# Fitting a minibinder to an MmcQ/YjbR family protein

The binder covers a surface made mostly of strands and loops, where aromatic and aliphatic side chains lie among charged ones. That surface belongs to our target, an MmcQ/YjbR family DNA-binding protein from Leuconostoc pseudomesenteroides.

Target sequence: MTNNRHRDRIKHFTAFGQNLPHAKVYYREDWQIIYFELAGKMFGLMSPTLSDTAIITLKGNPDSNEELRDLYADISAGYHVNKRHWISVKLNTEELSDQEIDAMIKQSYLLVVNNLPVNIRQRITENNL

Starting binder, 78 residues: INEEGLNPIELKSLREIEEKNAAVLDEAEQGRIDDLEDTQDYFSYAYHMFKKQGNQPLVELLEEFLAHLDRVLAEARQ

The two are predicted to dock like this:
């Protein structure tokens, strides 16, 4: 019964990312990772199975990322990516709620939206209004 | 440098960088830096995956490419 208390976060965060406008979330066999992308730009990398080492790696503002790493033992610098622009969050965390991690996924997505070419960004934002 | 080991998305990224440099607009310069940083993150992850797979030729190619990206980014941020 212990694993039922920590709901399958991988399914939850996959579904959350898939519901973001125009986002694509899928398993990449070559990297053996659940890959979050928008218009070919990555915004998330998630372990495909829950374990003590499973993580989700997300973009964030560098100053906010530093604060998060100081506040939470379960947040570390981005795995295999830029250590200032990305953080990695342990999926078995008890320090962060699912809703807090949802907000981090959305923030990572929005950073990619803001970096898109204007014509693509306008299409995405118009459909959300 | 042999580009035949790169997938079409990776090759498109290289071409997009070259095209932006040829068509520079003042308003596009921050967008160029952001694209270069996104490219760096993508290929940093790919580099570690090729290391895990033992694909030494692509590891060495990406080491050279990532070092080049660092120089391009340093110049662009001046």

All structures and binding outcomes here are computed, so experiments might tell a different story.

The starting binder meets the target through its second helix. Mutations always refer to the binder, and each variant is built from, and compared with, the best design so far.

## 1. Y42S, M49Q, R71A

Problem: What happens when Y42S and M49Q in helix 2 join R71A in helix 3?

Solution: The variant comes out far behind in the prediction, with no reliable placement on the target. Binder Y42 hydrogen-bonds to target R28 and rests against target W31 and M42, while binder M49 also touches that tryptophan. Binder R71 has no lasting contact. Losing nonpolar surface probably hurts, though the mutations cannot be separated.

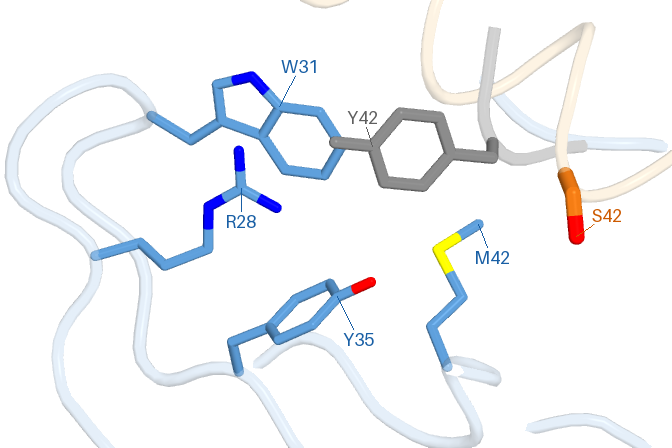
Y42S overlaid on the earlier pose, with the old side chain gray, the new one orange, and target R28, W31, Y35 and M42 blue. Here and below, any dashes link polar atoms that lie close in one sampled model; the discussion ignores those that don't recur across predictions.

## 2. D38T, S44N, Y45T

Problem: How does helix 2 respond to D38T, S44N and Y45T?

Solution: The modelled interaction gets much weaker, and the binder's position becomes uncertain. Originally, binder D38 pairs with target K41 and K59, binder S44 hydrogen-bonds to the target H80 backbone, and binder Y45 nestles among target W31, L45, H80 and V81. Threonine supplies neither charge nor a ring, so either loss could matter.

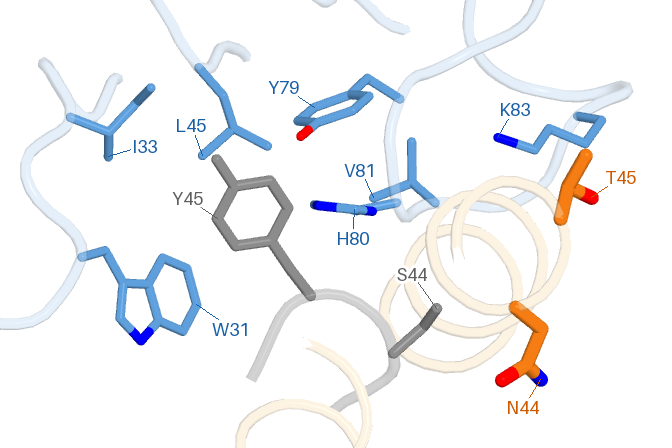
Y45T and S44N overlaid on the earlier pose, near target W31, L45, H80 and V81.

## 3. A46H

Problem: What does A46H do alone?

Solution: This variant is predicted to bind far more weakly, and no convincing complex emerges. The methyl group of binder A46 sits against target W31, where a histidine ring probably lacks room.

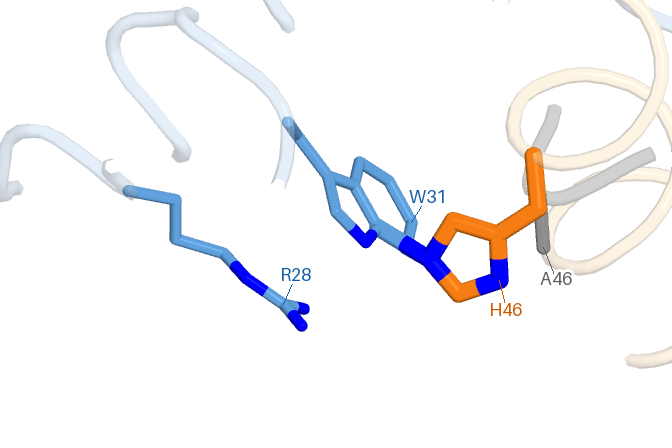
A46H beside target R28 and W31.

## 4. D41E, Y45W, A46T

Problem: D41E, Y45W and A46T each enlarge a side chain. What follows?

Solution: The design falls far behind in the prediction, without a dependable pose. Binder D41 touches target V81 and W86, hydrogen-bonding to the latter and to the target N82 backbone. Glutamate may overshoot those partners, while the other two mutations may crowd target W31.

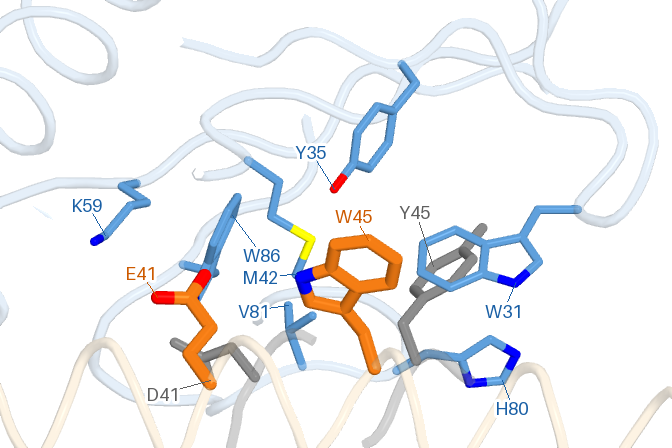
Y45W and D41E overlaid on the earlier pose, near target W31, H80, V81 and W86.

## 5. M49A, K52R, A67V

Problem: Where do M49A, K52R and A67V take the design?

Solution: It comes out ahead in the prediction, and all three mutations are carried forward. Alanine at binder position 49 still reaches target W31. Binder K52 only grazes target Q32, whereas arginine hydrogen-bonds to the target W31 backbone. Position 67, in helix 3, makes no steady contact either way.

Elsewhere, binder I9 meets target D30 and binder Y45 meets target I33, although binder K12 nears the similarly charged target R28. The smaller residue may let the binder settle closer, but no mutation is isolated.

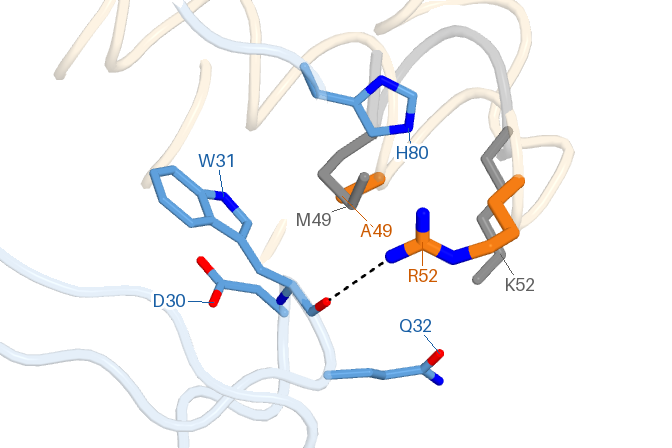
M49A and K52R with target D30, W31, Q32 and H80.

## 6. Y42S, A49V

Problem: On this background, what do Y42S and A49V do?

Solution: Predicted binding is much weaker, with no trustworthy arrangement. Serine is probably too short to replace binder Y42 against target R28 and W31, and branched valine may fit that tryptophan less comfortably than alanine.

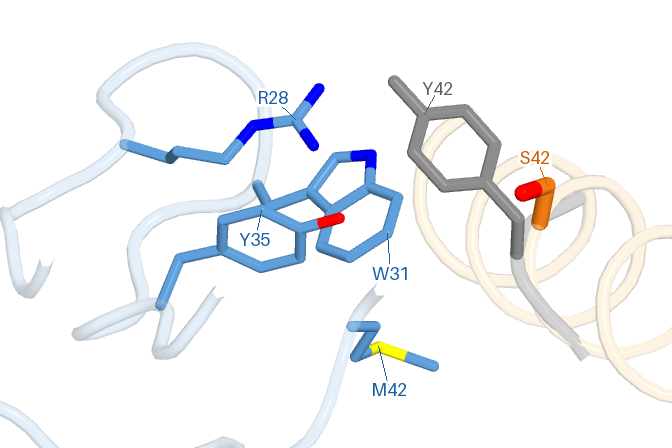
Y42S with target R28, W31, Y35 and M42.

## 7. D38P, A46N, R52K

Problem: What should we expect from D38P, A46N and R52K?

Solution: The modelled interaction weakens greatly, leaving the pose unresolved. Proline removes the charge facing target K41 and K59 and may distort helix 2. The other mutations alter residues touching target W31, so several causes are possible.

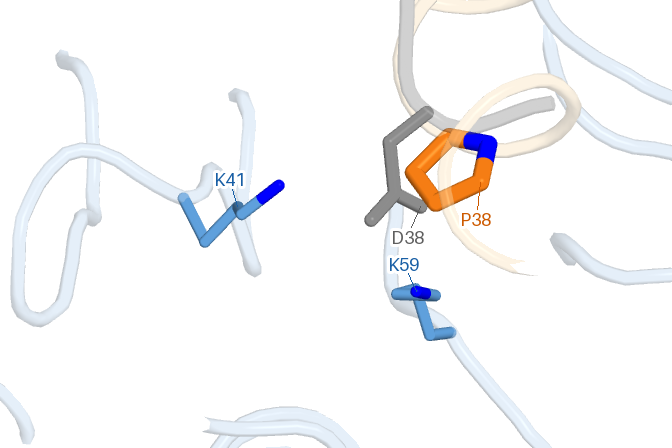
D38P overlaid on the earlier pose, near target K41 and K59.

## 8. D41Y

Problem: How does D41Y, an acid exchanged for a ring, fare?

Solution: It lands far behind in the prediction and cannot be placed reliably. Tyrosine probably cannot reproduce aspartate's compact hydrogen bonding to target N82 and W86.

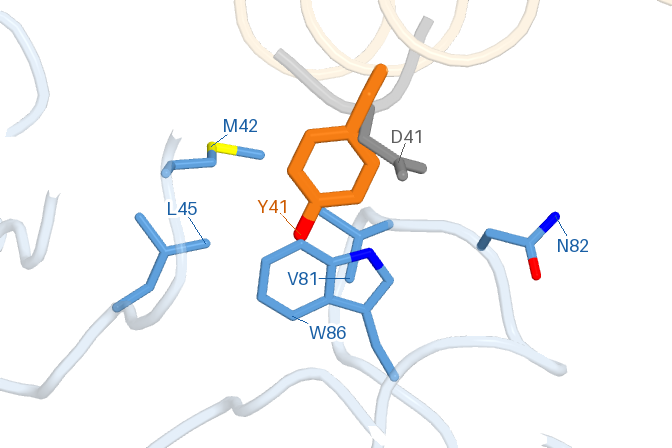
D41Y overlaid on the earlier pose, near target V81, N82 and W86.

## 9. K12E, Y42S, A46S

Problem: What if K12E in helix 1 accompanies Y42S and A46S?

Solution: The variant is predicted to bind much more weakly, in an uncertain orientation. Binder K12 lies near target R28 but also forms a salt bridge with target D30, so reversing its charge may swap one repulsion for another. Both serines also reduce the nonpolar surface available to target W31.

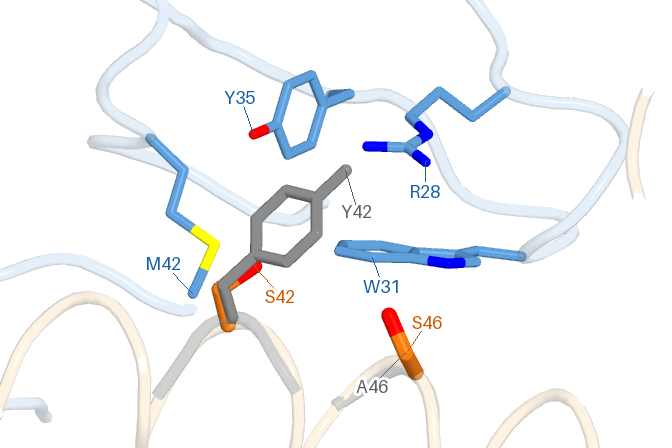
Y42S and A46S overlaid on the earlier pose, near target R28, W31 and M42.

## 10. D35T, D38M, Y45Q

Problem: What comes of combining D35T, D38M and Y45Q?

Solution: The modelled interaction gets far weaker, and no clear pose remains. Both aspartates pair with target K41, and binder D38 also with target K59. Removing those charges together with the ring that fits among target W31, I33, L45, H80 and V81 plausibly undermines two patches at once.

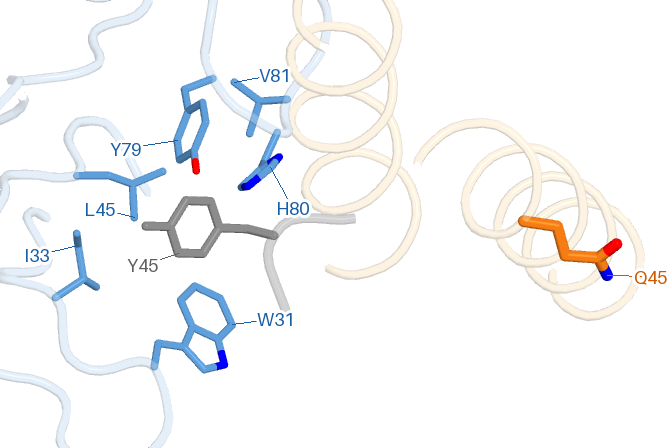
Y45Q overlaid on the earlier pose, near target W31, I33, L45, H80 and V81.

## 11. Y42L

Problem: What does Y42L, from aromatic to aliphatic, change?

Solution: The variant trails far behind in the prediction, with no credible placement. Leucine cannot hydrogen-bond to target R28 or offer a flat ring to target W31, suggesting that hydrophobicity alone is insufficient here.

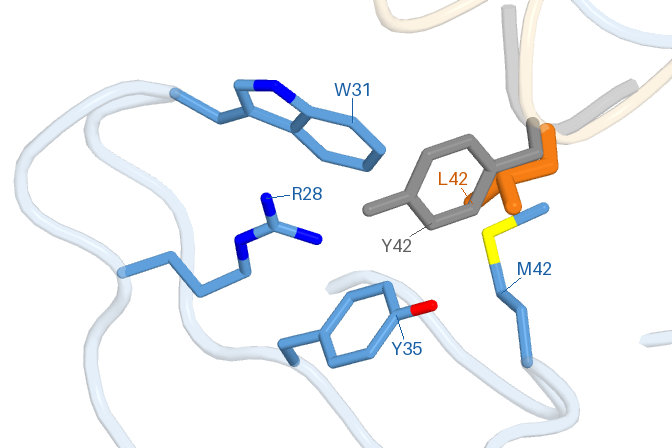
Y42L with target R28, W31, Y35 and M42.

## 12. D41V

Problem: How about D41V, which is similar in size but nonpolar?

Solution: Predicted binding becomes much weaker. Valine touches target M42, K83 and W86, but aspartate's hydrogen bonds vanish and the binder shifts. Binder D34 and E37 find new contacts, while binder I9 loses target D30 and binder D38 loses its salt bridge to target K41. Position 41 seems to hold the helix in register.

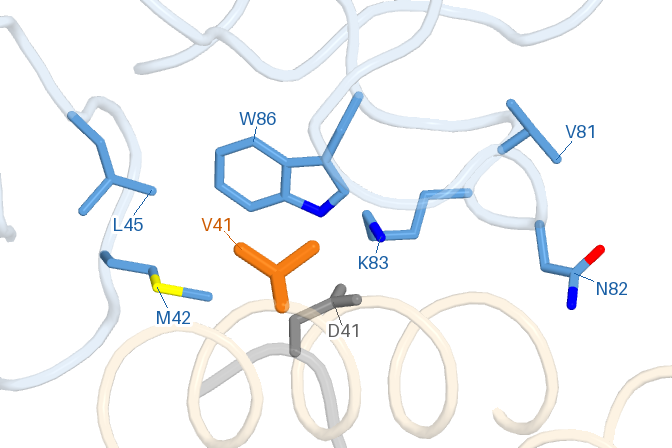
D41V with target M42, N82, K83 and W86.

## 13. Y45W, H48G

Problem: What results from pairing Y45W with H48G?

Solution: The pair comes out far behind in the prediction. Tryptophan keeps most of tyrosine's neighbours, trades target V81 for Y79, and makes a backbone hydrogen bond with target H80. Glycine scarcely reaches that histidine, however, and binder S44 and R52 lose their hydrogen bonds. Extra bulk, lost packing or glycine's flexibility could be responsible.

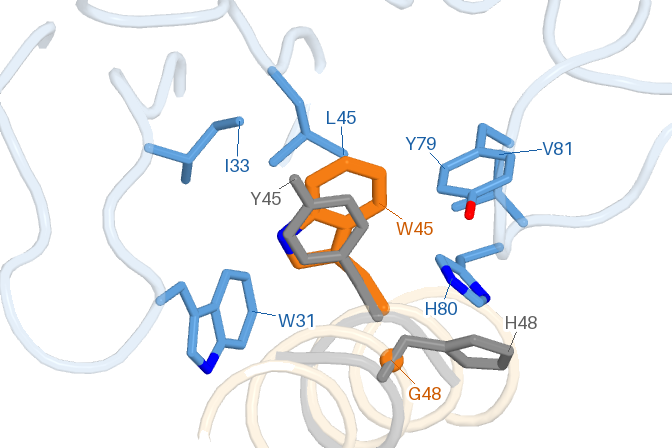
Y45W and H48G with target W31, Y79, H80 and V81.

## 14. E29R, H48Y

Problem: Which way do E29R and H48Y move the design?

Solution: It is predicted to bind more tightly and becomes the best design so far. Tyrosine, like the histidine it replaces, lies against target H80. Binder position 29, in helix 1, has no steady contact before or after.

That helix nevertheless gains ground: binder I9 touches target E29, binder S13 hydrogen-bonds to target D30, and binder E16 pairs with target R28, which binder K12 no longer approaches. The larger ring may improve the seating, but either mutation could contribute.

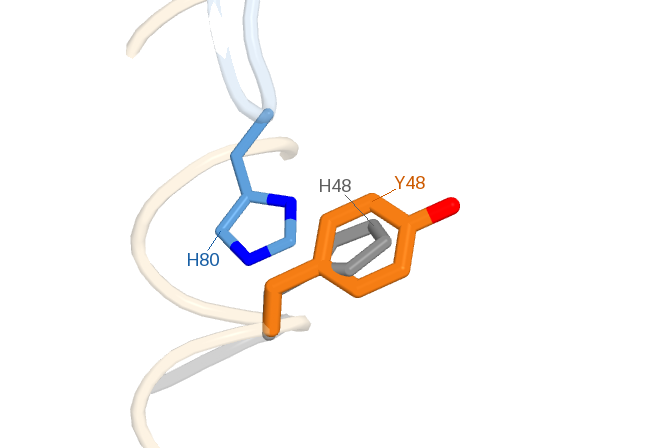
H48Y beside target H80.

## 15. D34N

Problem: What is the effect of D34N, from acid to amide?

Solution: The modelled interaction gets weaker. Aspartate only brushes target N115, whereas asparagine packs against it and forms a hydrogen bond. Yet binder I9 loses target E29 and D30, and binder S13 loses its bond to the latter. These distant losses appear to outweigh the local gain.

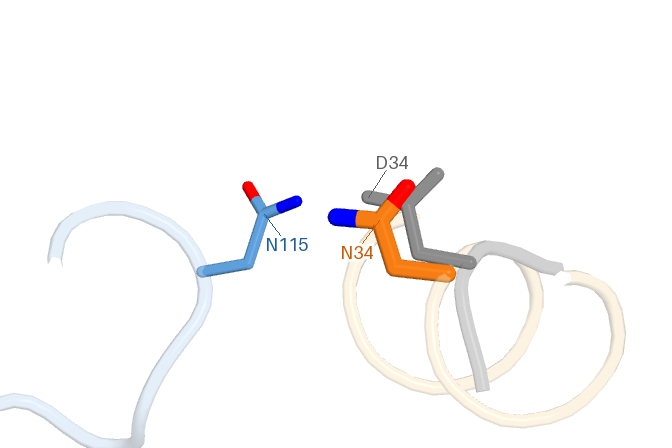
D34N beside target N115.

## 16. E37Y

Problem: What does E37Y in helix 2 bring?

Solution: The modelled interaction gets stronger, and the mutation is kept. Glutamate hardly reaches target H85, while tyrosine rests against it, plausibly because a ring offers a broader surface. Binder D38 loses its salt bridge to target K59 but hydrogen-bonds to the backbone of target M42, a residue binder Y42 now also touches.

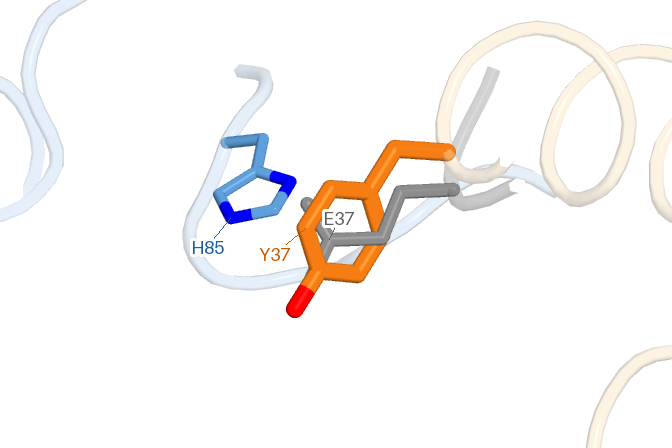
E37Y beside target H85.

## What this target wants

The best design overall is variant 16, carrying E29R, E37Y, H48Y, M49A, K52R and A67V. It comes out far ahead of the start in the prediction, with a confidently modelled interface.

Final sequence: INEEGLNPIELKSLREIEEKNAAVLDEARQGRIDDLYDTQDYFSYAYYAFKRQGNQPLVELLEEFLVHLDRVLAEARQ

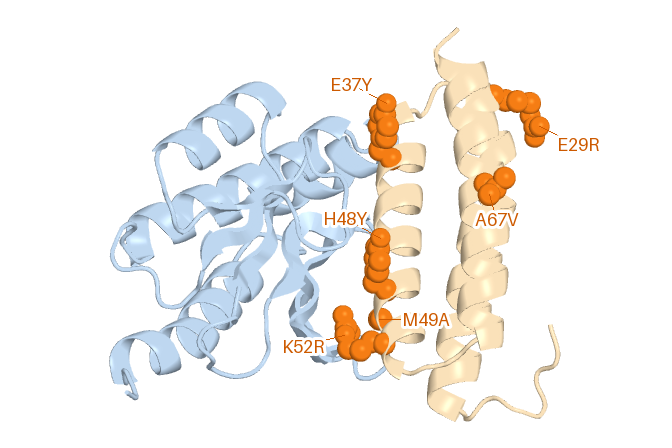
The final complex, with the target pale blue, the binder pale orange, and side chains that differ from the start as orange spheres.

The predictions favor a helix 2 core of binder D41, a short hydrogen-bond acceptor for target N82 and W86; binder Y42, a hydroxyl-bearing ring for target R28 and W31; and binder A46, small against that same tryptophan. Single mutations support each. Binder Y45 also looks central, and alanine suits position 49, though both are tested only in combinations.

Around this core, the predictions favor tyrosine at binder position 37 against target H85, and perhaps at 48 against target H80. They also appear to favor acids at 35 and 38 facing target K41, aspartate over asparagine at 34, and helix 1 contacts through binder I9, S13 and E16. They disfavor bulk at 46, losing the ring at 42, hydrophobic replacements at 41, and local gains that cost contacts elsewhere.